# Working through side-chain swaps in an antibody against DNA gyrase subunit A

The surface in question was a mostly helical patch of DNA gyrase subunit A from Nocardioides, where charged side chains lay among aliphatic and aromatic ones. The sequence used may be just one domain of the protein. The binder was an antibody Fv. Every structure and every shift in binding described here came from computation, not experiment.

Target: MKNRNPEVGPEEDLQDALRQVHIYAAIAAAASDAHAILDVMLSAADPEAANRALVDRYAFTEVQAWAVMDLQFRRLTAMDRAKIEQRRHELGERVKDLERQLGRA

Starting binder: VH: EVQLVESGPGLVKPSETLSLTCTVSRFSDDLYLWTWIRQPPGKGLEWIGGIRNDGYTSYSSWAKSRVTISVDTSKNQFSLKLSSVTAADTAVYYCARLDFGLSSYGLFIGLWGQGTLVTVSS VL: DIQMTQSPSSLSASVGDRVTITCQSIKSSSIKFSGWYQQKPGKAPKLLIYEVDKLQSGVPSRFSGSGSGTDFTLTISSLQPEDFATYYCAGFDRSSRQLTFGQGTKVEIK

Predicted complex (target, then binder):
């Protein structure tokens, strides 16, 4: 009987990486469509309405929509957009690596 | 994995500034809220505030007038300064990482430092 | 300011007992439950339950979480000697961007 899983550390890391991939997918999409994101924000009566509009328009989860709304304007420069895309790809590769460690890929 | 370690003086005089640093073993561009929490002896946990590595900050209502949290990504550190301290500020101070949930709309604290006691005394 | 109210503030229980701790918020649509945390004397807190009902890795299956709206519950199905600790809930208000802990529930040996 196994009463201990030596993979507990990698599983925690995987769940963390999956959460970050989820957030960065939305941030990357928003950064590539910033004018539309801003239009949604400017048309909304309040933050809850903006969240619902982003969820509806982009099929974001509420967590993703809040992350998009919390994005600092300075991250929309070409250099920071490139960093967002780079981080998104790195997190995707991290997930694949962790899945291999856990025997799932 | 990721480790959080608090450092700073354990004794601070009344009216002075409490200053702590949290060193993070892996400090990335991820959108965590790097946070400070304190616990006075024999009492409960009290959230102070936090910072994202892009500079975004959030503070508890009582902290806004006295607290500054800052981040230095080049050093893998974030810091707490609490001004005009009194005996009521004696507590164990924790740094922590506030994570996002996937299926809920809440945040949760997935990682905690070991804590450091700061005593405010003449 | 949001407020998370735990009940009871303390309890005494025997090994093997079923223990239930509740957490209630002054609720609005912007307040989200953050989770349940365990703290043993002299140690940092650790996460037990996140997203209402999800066990953190390494947490025994005797712990469970439930709840919705303003009312959340931590249950220990069969209390063990290592479970004598203080338990905290927390809530996060997306509108004010503030986190608040409950006052804590101390679980002691009867």
């Amino acid at each position: 009987m196994k009463n201990r899983n030596p993979e507990v550390g990698p599983e925690e890391d995987l769940q963390d990486a999956l959460r970050q991939v989820h957030i960065y997918a939305a941030i990357a999409a928003a950064a590539s469509d910033a004018h539309a994101i801003l239009d949604v924000m400017l048309s909304a009566a309040d933050p809850e309405a903006a969240n619902r509009a982003l969820v509806d328009r982009y099929a974001f989860t509420e967590v993703q929509a809040w992350a998009v709304m919390d994005l600092q304007f300075r991250r929309l420069t070409a250099m920071d957009r490139a960093k967002i895309e780079q981080r998104r790809h790195e997190l995707g590769e991290r997930v694949k690596d962790l899945e291999r460690q856990l025997g799932r890929a | 994995e990721v480790q959080l370690v608090e450092s700073g003086p354990g004794l601070v005089k009344p009216s002075e500034t409490l200053s702590l640093t949290c060193t993070v073993s892996r400090f990335s561009d991820d959108l965590y809220l790097w946070t400070w929490i304190r616990q006075p002896p024999g009492k409960g946990l009290e959230w102070i505030g936090g910072i994202r590595n892009d500079g975004y900050t959030s503070y508890s209502s009582w902290a806004k007038s006295r607290v500054t949290i800052s981040v230095d990504t080049s050093k893998n550190q974030f810091s707490l300064k609490l001004s005009s301290v009194t005996a009521a500020d004696t507590a164990v101070y924790y740094c922590a990482r506030l994570d996002f949930g996937l299926s809920s709309y809440g945040l949760f604290i997935g990682l905690w430092g070991q804590g450091t006691l700061v005593t405010v005394s003449s | 300011d949001i407020q998370m109210t735990q009940s009871p503030s303390s309890l005494s229980a025997s090994v093997g007992d079923r223990v239930t701790i509740t957490c209630q918020s002054i609720k609005s649509s912007s307040i989200k439950f953050s989770g349940w945390y365990q703290q043993k004397p002299g140690k940092a807190p650790k996460l037990l339950i996140y997203e209402v009902d999800k066990l953190q890795s390494g947490v025994p299956s005797r712990f469970s979480g439930s709840g919705s709206g303003t009312d959340f519950t931590l249950t220990i199905s069969s209390l063990q000697p290592e479970d004598f600790a203080t338990y905290y809930c927390a809530g996060f208000d997306r509108s004010s961007r503030q986190l608040t802990f409950g006052q804590g529930t101390k679980v002691e040996i009867k």

H: and L: mark the binder's heavy and light chains, and residues without a prefix belong to the target. Numbering runs sequentially along each chain. Each step was built on the baseline, meaning the best design up to that point. The first baseline was the starting binder, which could not be placed on the target with confidence.

## Step 1: H:Asp29 and L:Ser30

With tyrosine in place of H:Asp29 and asparagine in place of L:Ser30, the binder was predicted to hold the target more loosely than the baseline. These positions sat in CDR-H1 and CDR-L1, respectively. Neither version settled into a reliable pose, so there were no contacts to explain the drop. Both swaps were discarded.

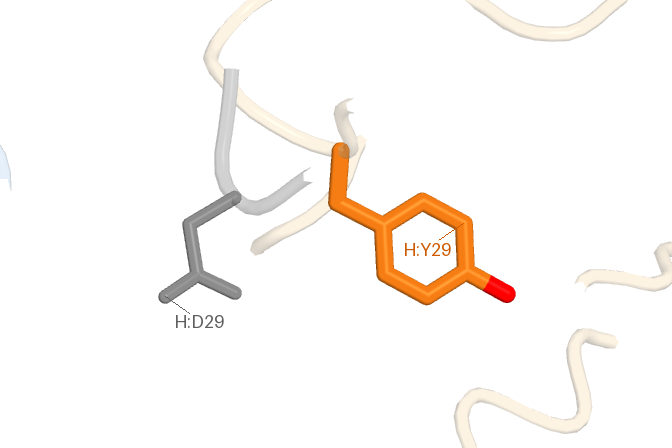
Tyrosine (orange) in place of H:Asp29 (gray), with the old binder overlaid on the new pose and no target residue (blue in the close-ups) near enough to draw. Each close-up shows one of several predicted models, with close polar atoms joined by dashes; a bond that most other predictions lack is treated as absent in the text.

## Step 2: L:Arg94

Putting tyrosine in place of L:Arg94 made predicted binding go up. The binder now had a credible pose, in which this CDR-L3 tyrosine lay against Trp66. An exposed tryptophan offers a broad, flat face, and an aromatic ring probably made a better partner for it than a flexible, charged arginine. This design became the baseline.

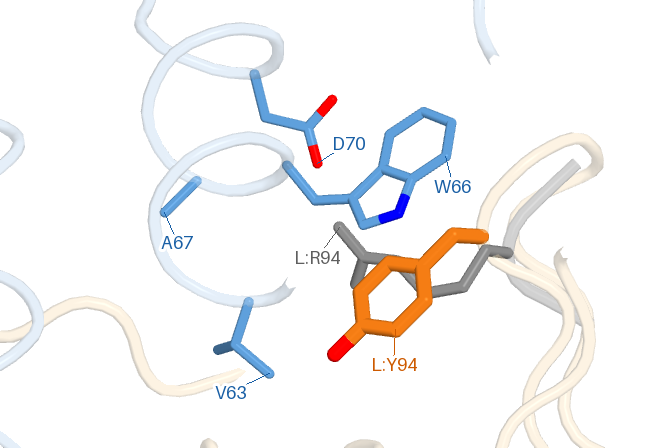
Tyrosine in place of L:Arg94, shown with Val63, Trp66, Ala67 and Asp70.

## Step 3: H:Asp30, H:Ser104 and L:Tyr94

Glycine in place of H:Asp30, arginine in place of H:Ser104 and arginine in place of L:Tyr94 were together highly detrimental to modelled binding. In the baseline, H:Asp30 had touched Gln20 and formed a salt bridge with Arg87, H:Ser104 had rested against Glu62, and L:Tyr94 had covered Trp66.

The variant had no dependable pose. Undoing the previous swap was a plausible contributor, but the blame could not be divided among the three. The baseline stood.

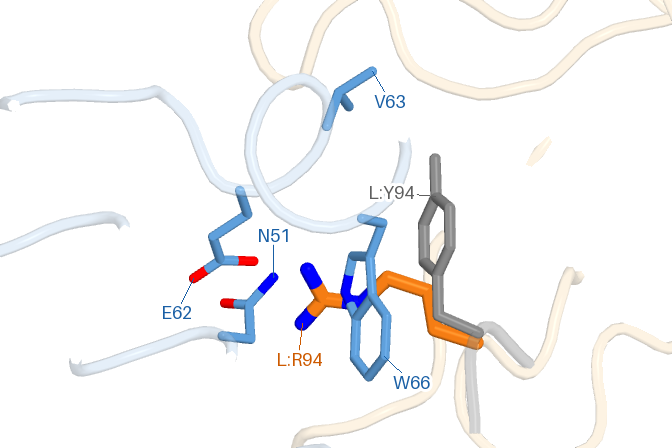
Arginine in place of L:Tyr94, overlaid on the earlier design's pose near Asn51, Glu62, Val63 and Trp66.

## Step 4: H:Leu102

With phenylalanine in place of H:Leu102, the predicted change in binding was essentially none. The leucine, in CDR-H3, had packed against Arg19 and His22. The ring kept those contacts and reached Leu18, while its backbone hydrogen-bonded to His22. There was evidently room for a larger side chain, but the extra contact brought no clear benefit, and leucine stayed.

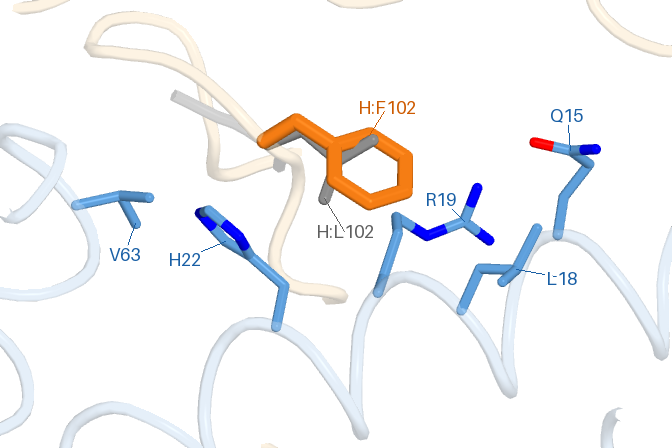
Phenylalanine in place of H:Leu102, beside Gln15, Leu18, Arg19, His22 and Val63.

## Step 5: H:Phe100 and H:Leu102

With tyrosine in place of H:Phe100 and phenylalanine in place of H:Leu102, the binder was expected to grip more tightly than the baseline. H:Phe100 had sat on Ile23 and Val63, and tyrosine extended that contact to Ala67. H:Phe102 again added Leu18, and H:Leu31 came to rest on Ile23.

Since H:Phe102 alone had been neutral, the gain pointed to H:Tyr100, either by itself or in partnership. Its ring suited the hydrophobic patch, and its slightly longer reach may have improved the fit. Both swaps were carried forward.

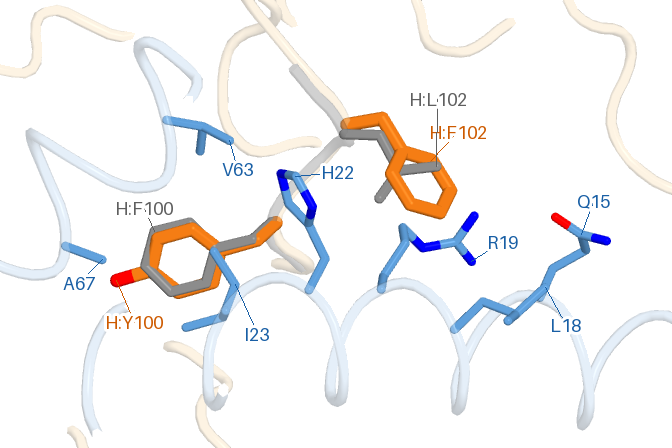
Tyrosine in place of H:Phe100 and phenylalanine in place of H:Leu102, among Leu18, Arg19, His22, Ile23, Val63 and Ala67.

## Step 6: H:Arg26 and H:Tyr100

Introducing aspartate in place of both H:Arg26 and H:Tyr100 sent predicted binding sharply down. H:Arg26, in CDR-H1, had been close to the target's Arg94, so reversing its charge might have relieved a repulsion. The other swap, however, put a short, charged side chain where a ring had covered Ile23, Val63 and Ala67.

The binder no longer docked convincingly. A carboxylate on that greasy patch seemed the likelier cause, although neither swap was tested separately. Both were dropped.

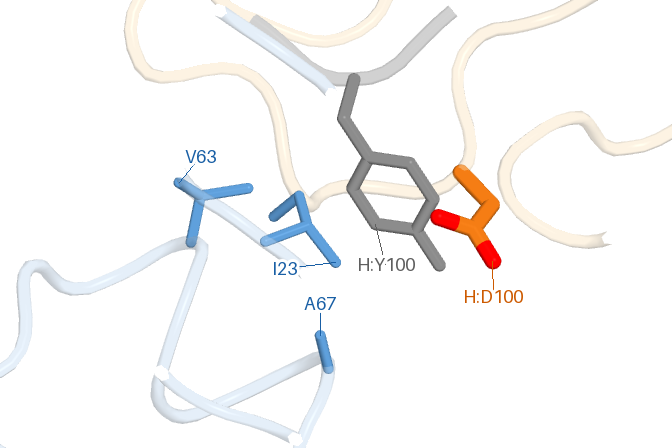
Aspartate in place of H:Tyr100, overlaid on the earlier design's pose with Ile23, Val63 and Ala67.

## Step 7: L:Tyr94

As far as computed binding went, arginine in place of L:Tyr94 was detrimental. The tyrosine had packed against Val63 and Trp66. Arginine still touched Trp66 and formed salt bridges with Glu48 and Glu62, but it lost Val63.

This swap was made alone, and it agreed with step 2. Exposed salt bridges compete with water, which may be why they failed to make up for the ring's packing. Tyrosine was retained.

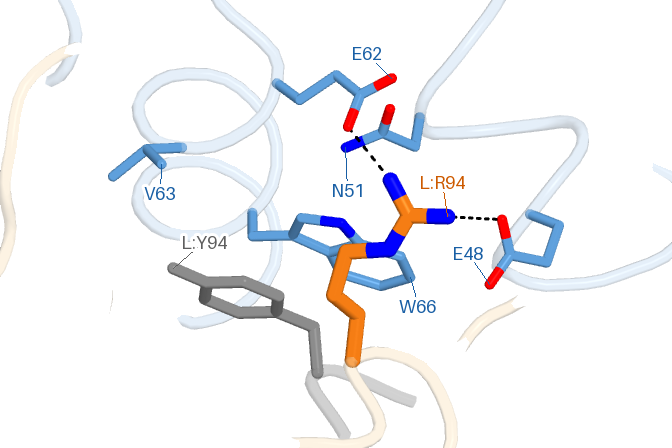
Arginine in place of L:Tyr94, surrounded by Glu48, Asn51, Glu62, Val63 and Trp66.

## Step 8: H:Arg97

For glycine in place of H:Arg97, the predicted change in binding was a large decrease. This arginine, at the base of CDR-H3, had formed a salt bridge with Asp16, and without it no trustworthy pose emerged. Glycine removed the charge and may also have loosened the loop, so either could have mattered. The swap was rejected.

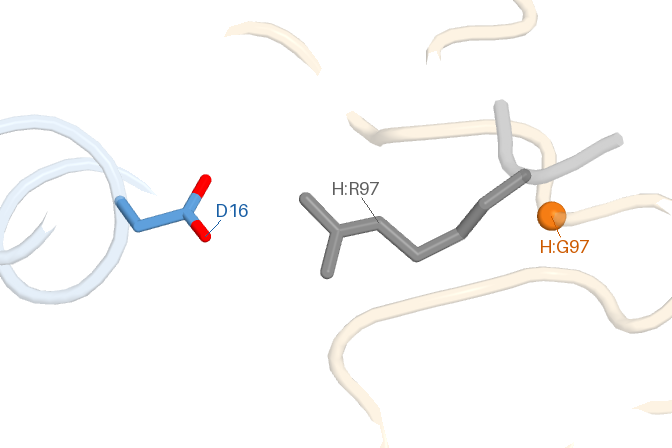
Glycine in place of H:Arg97, shown with Asp16.

## Step 9: H:Phe102

With glutamine in place of H:Phe102, the modelled hold on the target was about as tight as the baseline's. Glutamine gave up Leu18 but stayed against Arg19 and His22, with a backbone hydrogen bond to His22. A polar side chain apparently served as well as a hydrophobic one here. Phenylalanine remained in the baseline.

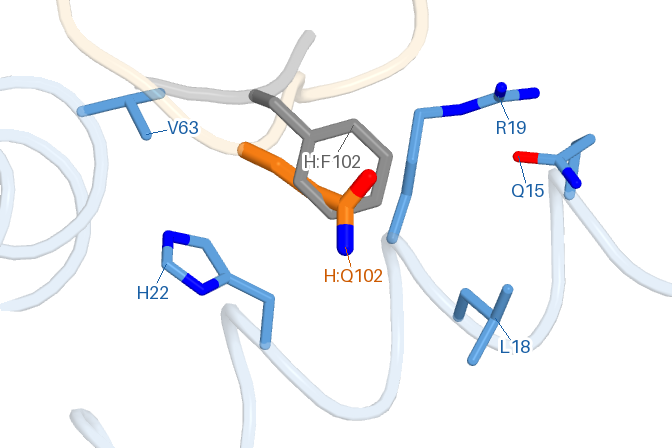
Glutamine in place of H:Phe102, near Gln15, Leu18, Arg19, His22 and Val63.

## Step 10: L:Arg97

Placing phenylalanine where L:Arg97 had been made predicted binding go down. The CDR-L3 arginine had formed a salt bridge with Asp70, whereas the ring only grazed that residue. Phenylalanine can neither balance a carboxylate's charge nor donate a side-chain hydrogen bond to it, which probably explained the loss. The arginine stayed.

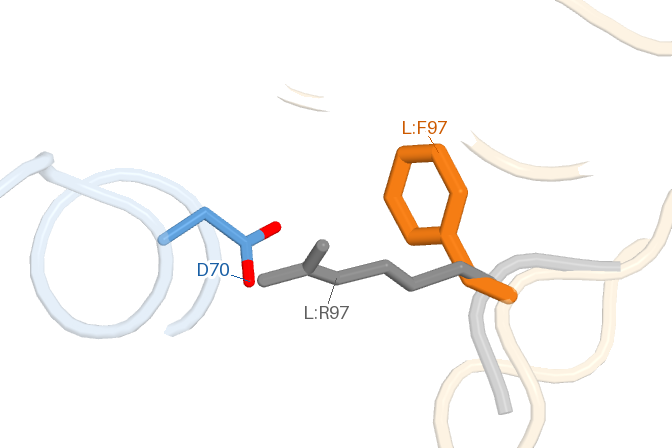
Phenylalanine in place of L:Arg97, next to Asp70.

## Step 11: H:Tyr105

Serine in place of H:Tyr105 was beneficial for predicted binding. Both side chains made only glancing contact with Val63, so direct contacts did not explain the result. Elsewhere, the H:Phe102 backbone gained a hydrogen bond to Thr61, and L:Ser57 met Glu11. H:Leu31 lost its backbone hydrogen bond to Gln20 and its packing on Ile23 and Tyr24.

Removing a bulky, little-used ring may have let CDR-H3 settle differently. This variant became the baseline.

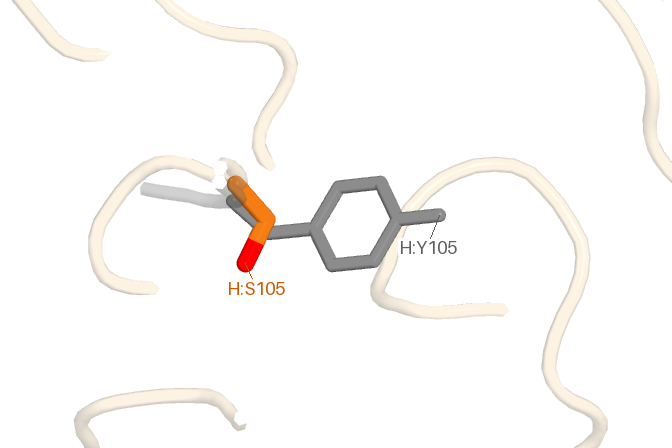
Serine in place of H:Tyr105, with no target residue near enough to draw.

## Step 12: H:Phe102

With leucine in place of H:Phe102, the computed change in binding was negligible. Leucine lost Leu18 but preserved the packing on Arg19 and His22 and the backbone hydrogen bonds to His22 and Thr61. H:Leu31 recovered its contacts with Gln20, Ile23 and Tyr24, while L:Ser57 left Glu11.

Leucine, glutamine and phenylalanine had now all performed similarly, suggesting that their shared contacts mattered more than reaching Leu18. The baseline was unchanged.

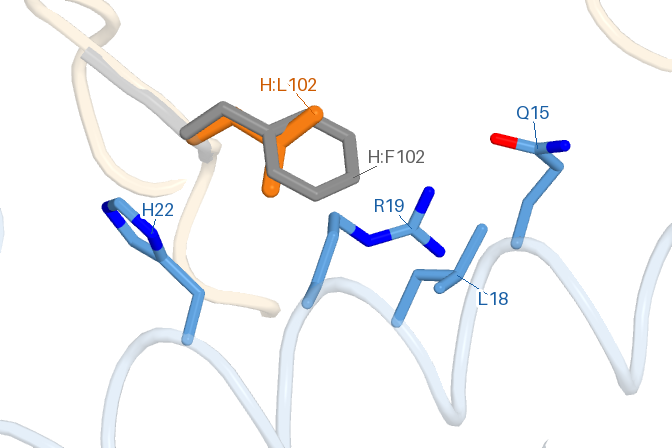
Leucine in place of H:Phe102, alongside Gln15, Leu18, Arg19 and His22.

## Step 13: L:Gln56

With glutamate in place of L:Gln56, the binder was predicted to hold on about as firmly as the baseline. The CDR-L2 glutamine had only brushed Glu12. Glutamate put a like charge near it, and L:Ser57 lost contact with Glu11. Water may have screened the repulsion at this lightly engaged spot. The swap was not kept.

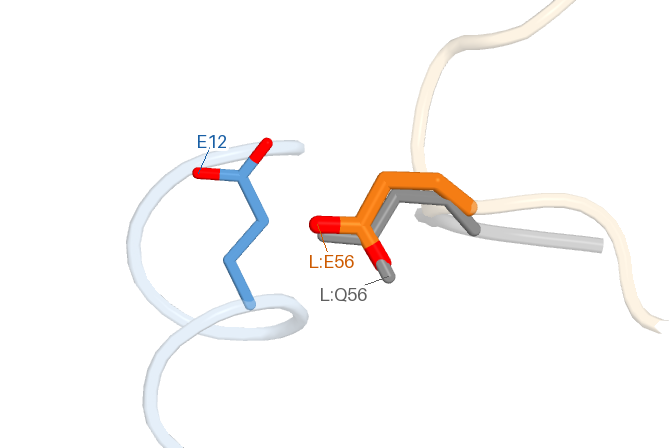
Glutamate in place of L:Gln56, shown with Glu12.

## Step 14: H:Phe108 and L:Arg97

Combining glycine in place of H:Phe108 with leucine in place of L:Arg97 made expected binding fall steeply. H:Phe108, in CDR-H3, had lain against Arg19, and L:Arg97 had paired with Asp70. The variant's placement on the target was uncertain.

Losing that salt bridge had been less costly in step 10, hinting that H:Phe108 mattered too. The replacement at L:Arg97 was different this time, though, so the effects could not be separated. Neither swap was adopted.

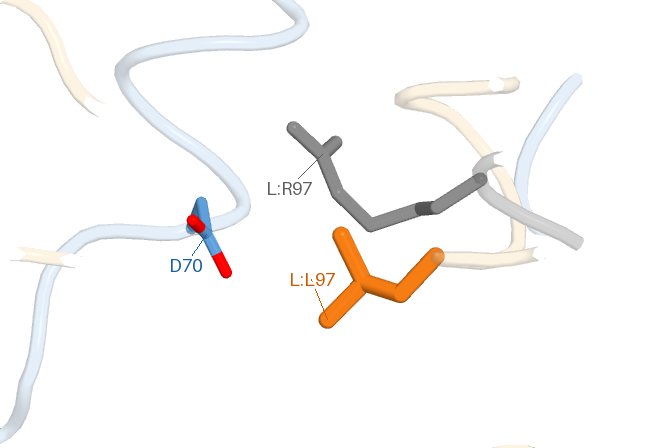
Leucine in place of L:Arg97, shown with Asp70.

## Step 15: H:Leu31

In terms of predicted binding, isoleucine in place of H:Leu31 was neutral. Leucine had touched Ile27, while isoleucine packed against Ile23 and Tyr24 and made a backbone hydrogen bond to Gln20. Meanwhile, H:Ser103 lost its backbone hydrogen bond with Val63, and L:Ser57 lost Glu11. Either aliphatic side chain seemed to suit this hydrophobic stretch, with gains and losses roughly cancelling. Leucine stayed.

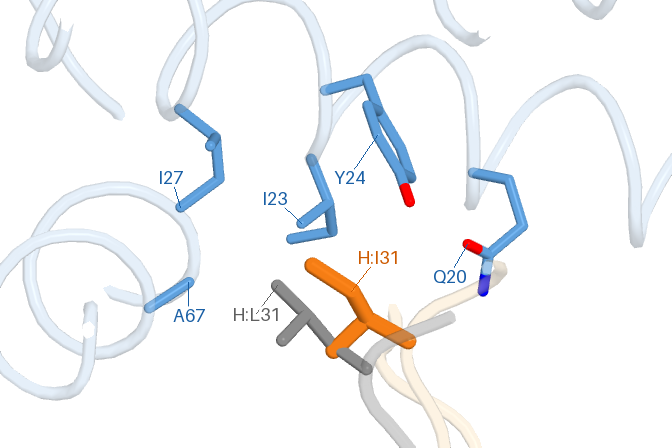
Isoleucine in place of H:Leu31, among Gln20, Ile23, Tyr24, Ile27 and Ala67.

## Step 16: H:Arg97

For phenylalanine in place of H:Arg97, the modelled change in binding was a large decrease. The salt bridge to Asp16 disappeared, and the ring found no consistent partner. H:Phe102 lost its bond to Thr61, and L:Ser57 left Glu11 and Glu12. New hydrogen bonds from the L:Ser30 backbone to Glu48 and from L:Gln56 to Glu12 did not compensate.

With both a tiny and a bulky replacement faring badly, the missing charge pair looked like the common cause. The arginine was retained.

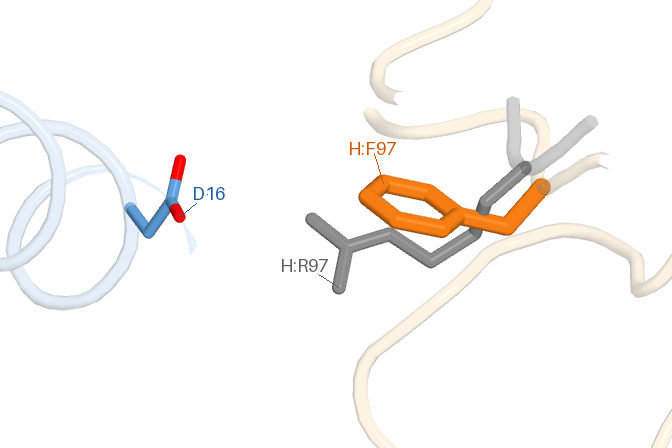
Phenylalanine in place of H:Arg97, shown with Asp16.

## Step 17: H:Leu31, H:Leu33 and H:Asp54

With isoleucine in place of H:Leu31, tyrosine in place of H:Leu33 and asparagine in place of H:Asp54, the binder was predicted to hold more tightly than the baseline. H:Ile31 packed on Tyr24 where leucine had met Ile27. H:Leu33 had lacked a stable contact, but tyrosine hydrogen-bonded to Asp70. In CDR-H2, the H:Asp54 hydrogen bond to Gln72 gave way to simple packing.

The rest of CDR-H1 changed partners too. H:Asp30 left Gln20 and Arg87 for a salt bridge with Arg75, H:Asp29 paired with Arg87, and H:Tyr32 hydrogen-bonded to Gln20. On the light chain, L:Ser30 lost contact with Trp66.

Isoleucine alone had been neutral, so the other swaps or the combination probably supplied the gain. A hydroxyl reaching Asp70 was an appealing explanation, but it was never isolated. All three swaps were kept.

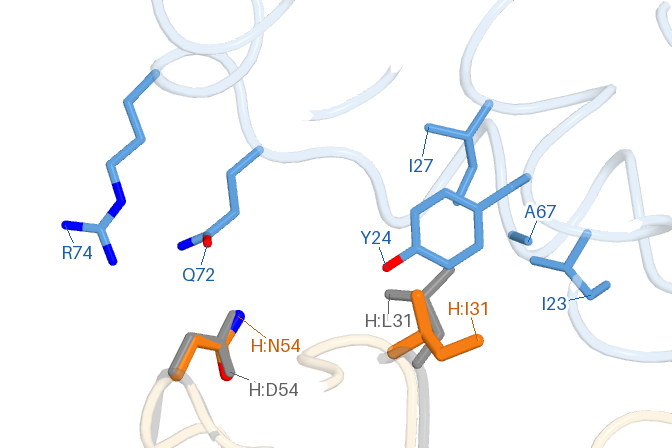
Isoleucine in place of H:Leu31 and asparagine in place of H:Asp54, with Ile23, Tyr24, Ile27, Ala67, Gln72 and Arg74.

## What this target wanted from a binder

The design from step 17 was the best overall, with a confidently modelled interface and far better predicted binding than the start. It had acquired H:Ile31, H:Tyr33, H:Asn54, H:Tyr100, H:Phe102, H:Ser105 and L:Tyr94.

Final binder: VH: EVQLVESGPGLVKPSETLSLTCTVSRFSDDIYYWTWIRQPPGKGLEWIGGIRNNGYTSYSSWAKSRVTISVDTSKNQFSLKLSSVTAADTAVYYCARLDYGFSSSGLFIGLWGQGTLVTVSS VL: DIQMTQSPSSLSASVGDRVTITCQSIKSSSIKFSGWYQQKPGKAPKLLIYEVDKLQSGVPSRFSGSGSGTDFTLTISSLQPEDFATYYCAGFDYSSRQLTFGQGTKVEIK

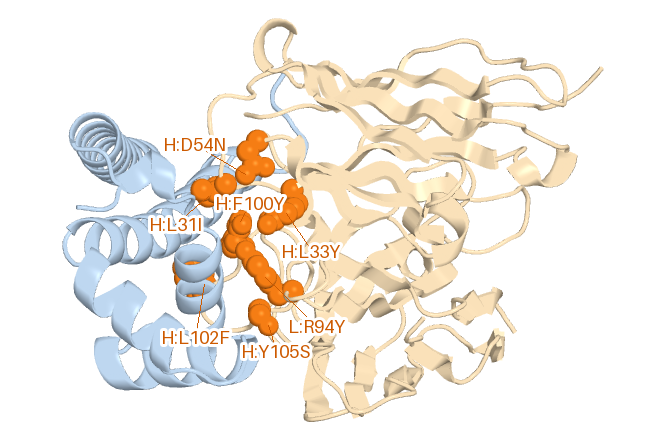
The whole final complex, with the target in pale blue, the binder in pale orange and side chains that differ from the start as orange spheres.

The predictions favored aromatic rings on the target's hydrophobic surface, with L:Tyr94 against Trp66 and H:Tyr100 over Ile23 and Val63. They also favored arginines facing its aspartates, above all H:Arg97 at Asp16, followed by L:Arg97 at Asp70. In the final model, Asp70 also accepted hydrogen bonds from H:Tyr33 and L:Tyr94.

Other contacts had less direct support. H:Phe108 and L:Tyr50 engaged Arg19, L:Lys32 paired with Glu62, and the CDR-H1 aspartates met Arg75 and Arg87. CDR-H3 made backbone hydrogen bonds to His22 and to the stretch from Thr61 to Val63, and within that loop the small H:Ser105 was preferred to tyrosine. Positions H:102, H:31 and L:56 tolerated the alternatives tried.

The predictions argued against replacing either aspartate-facing arginine with an uncharged residue, and against trading the ring at L:94 for salt bridges. Less certainly, they also disfavored putting a charge at H:100 or stripping away H:Phe108.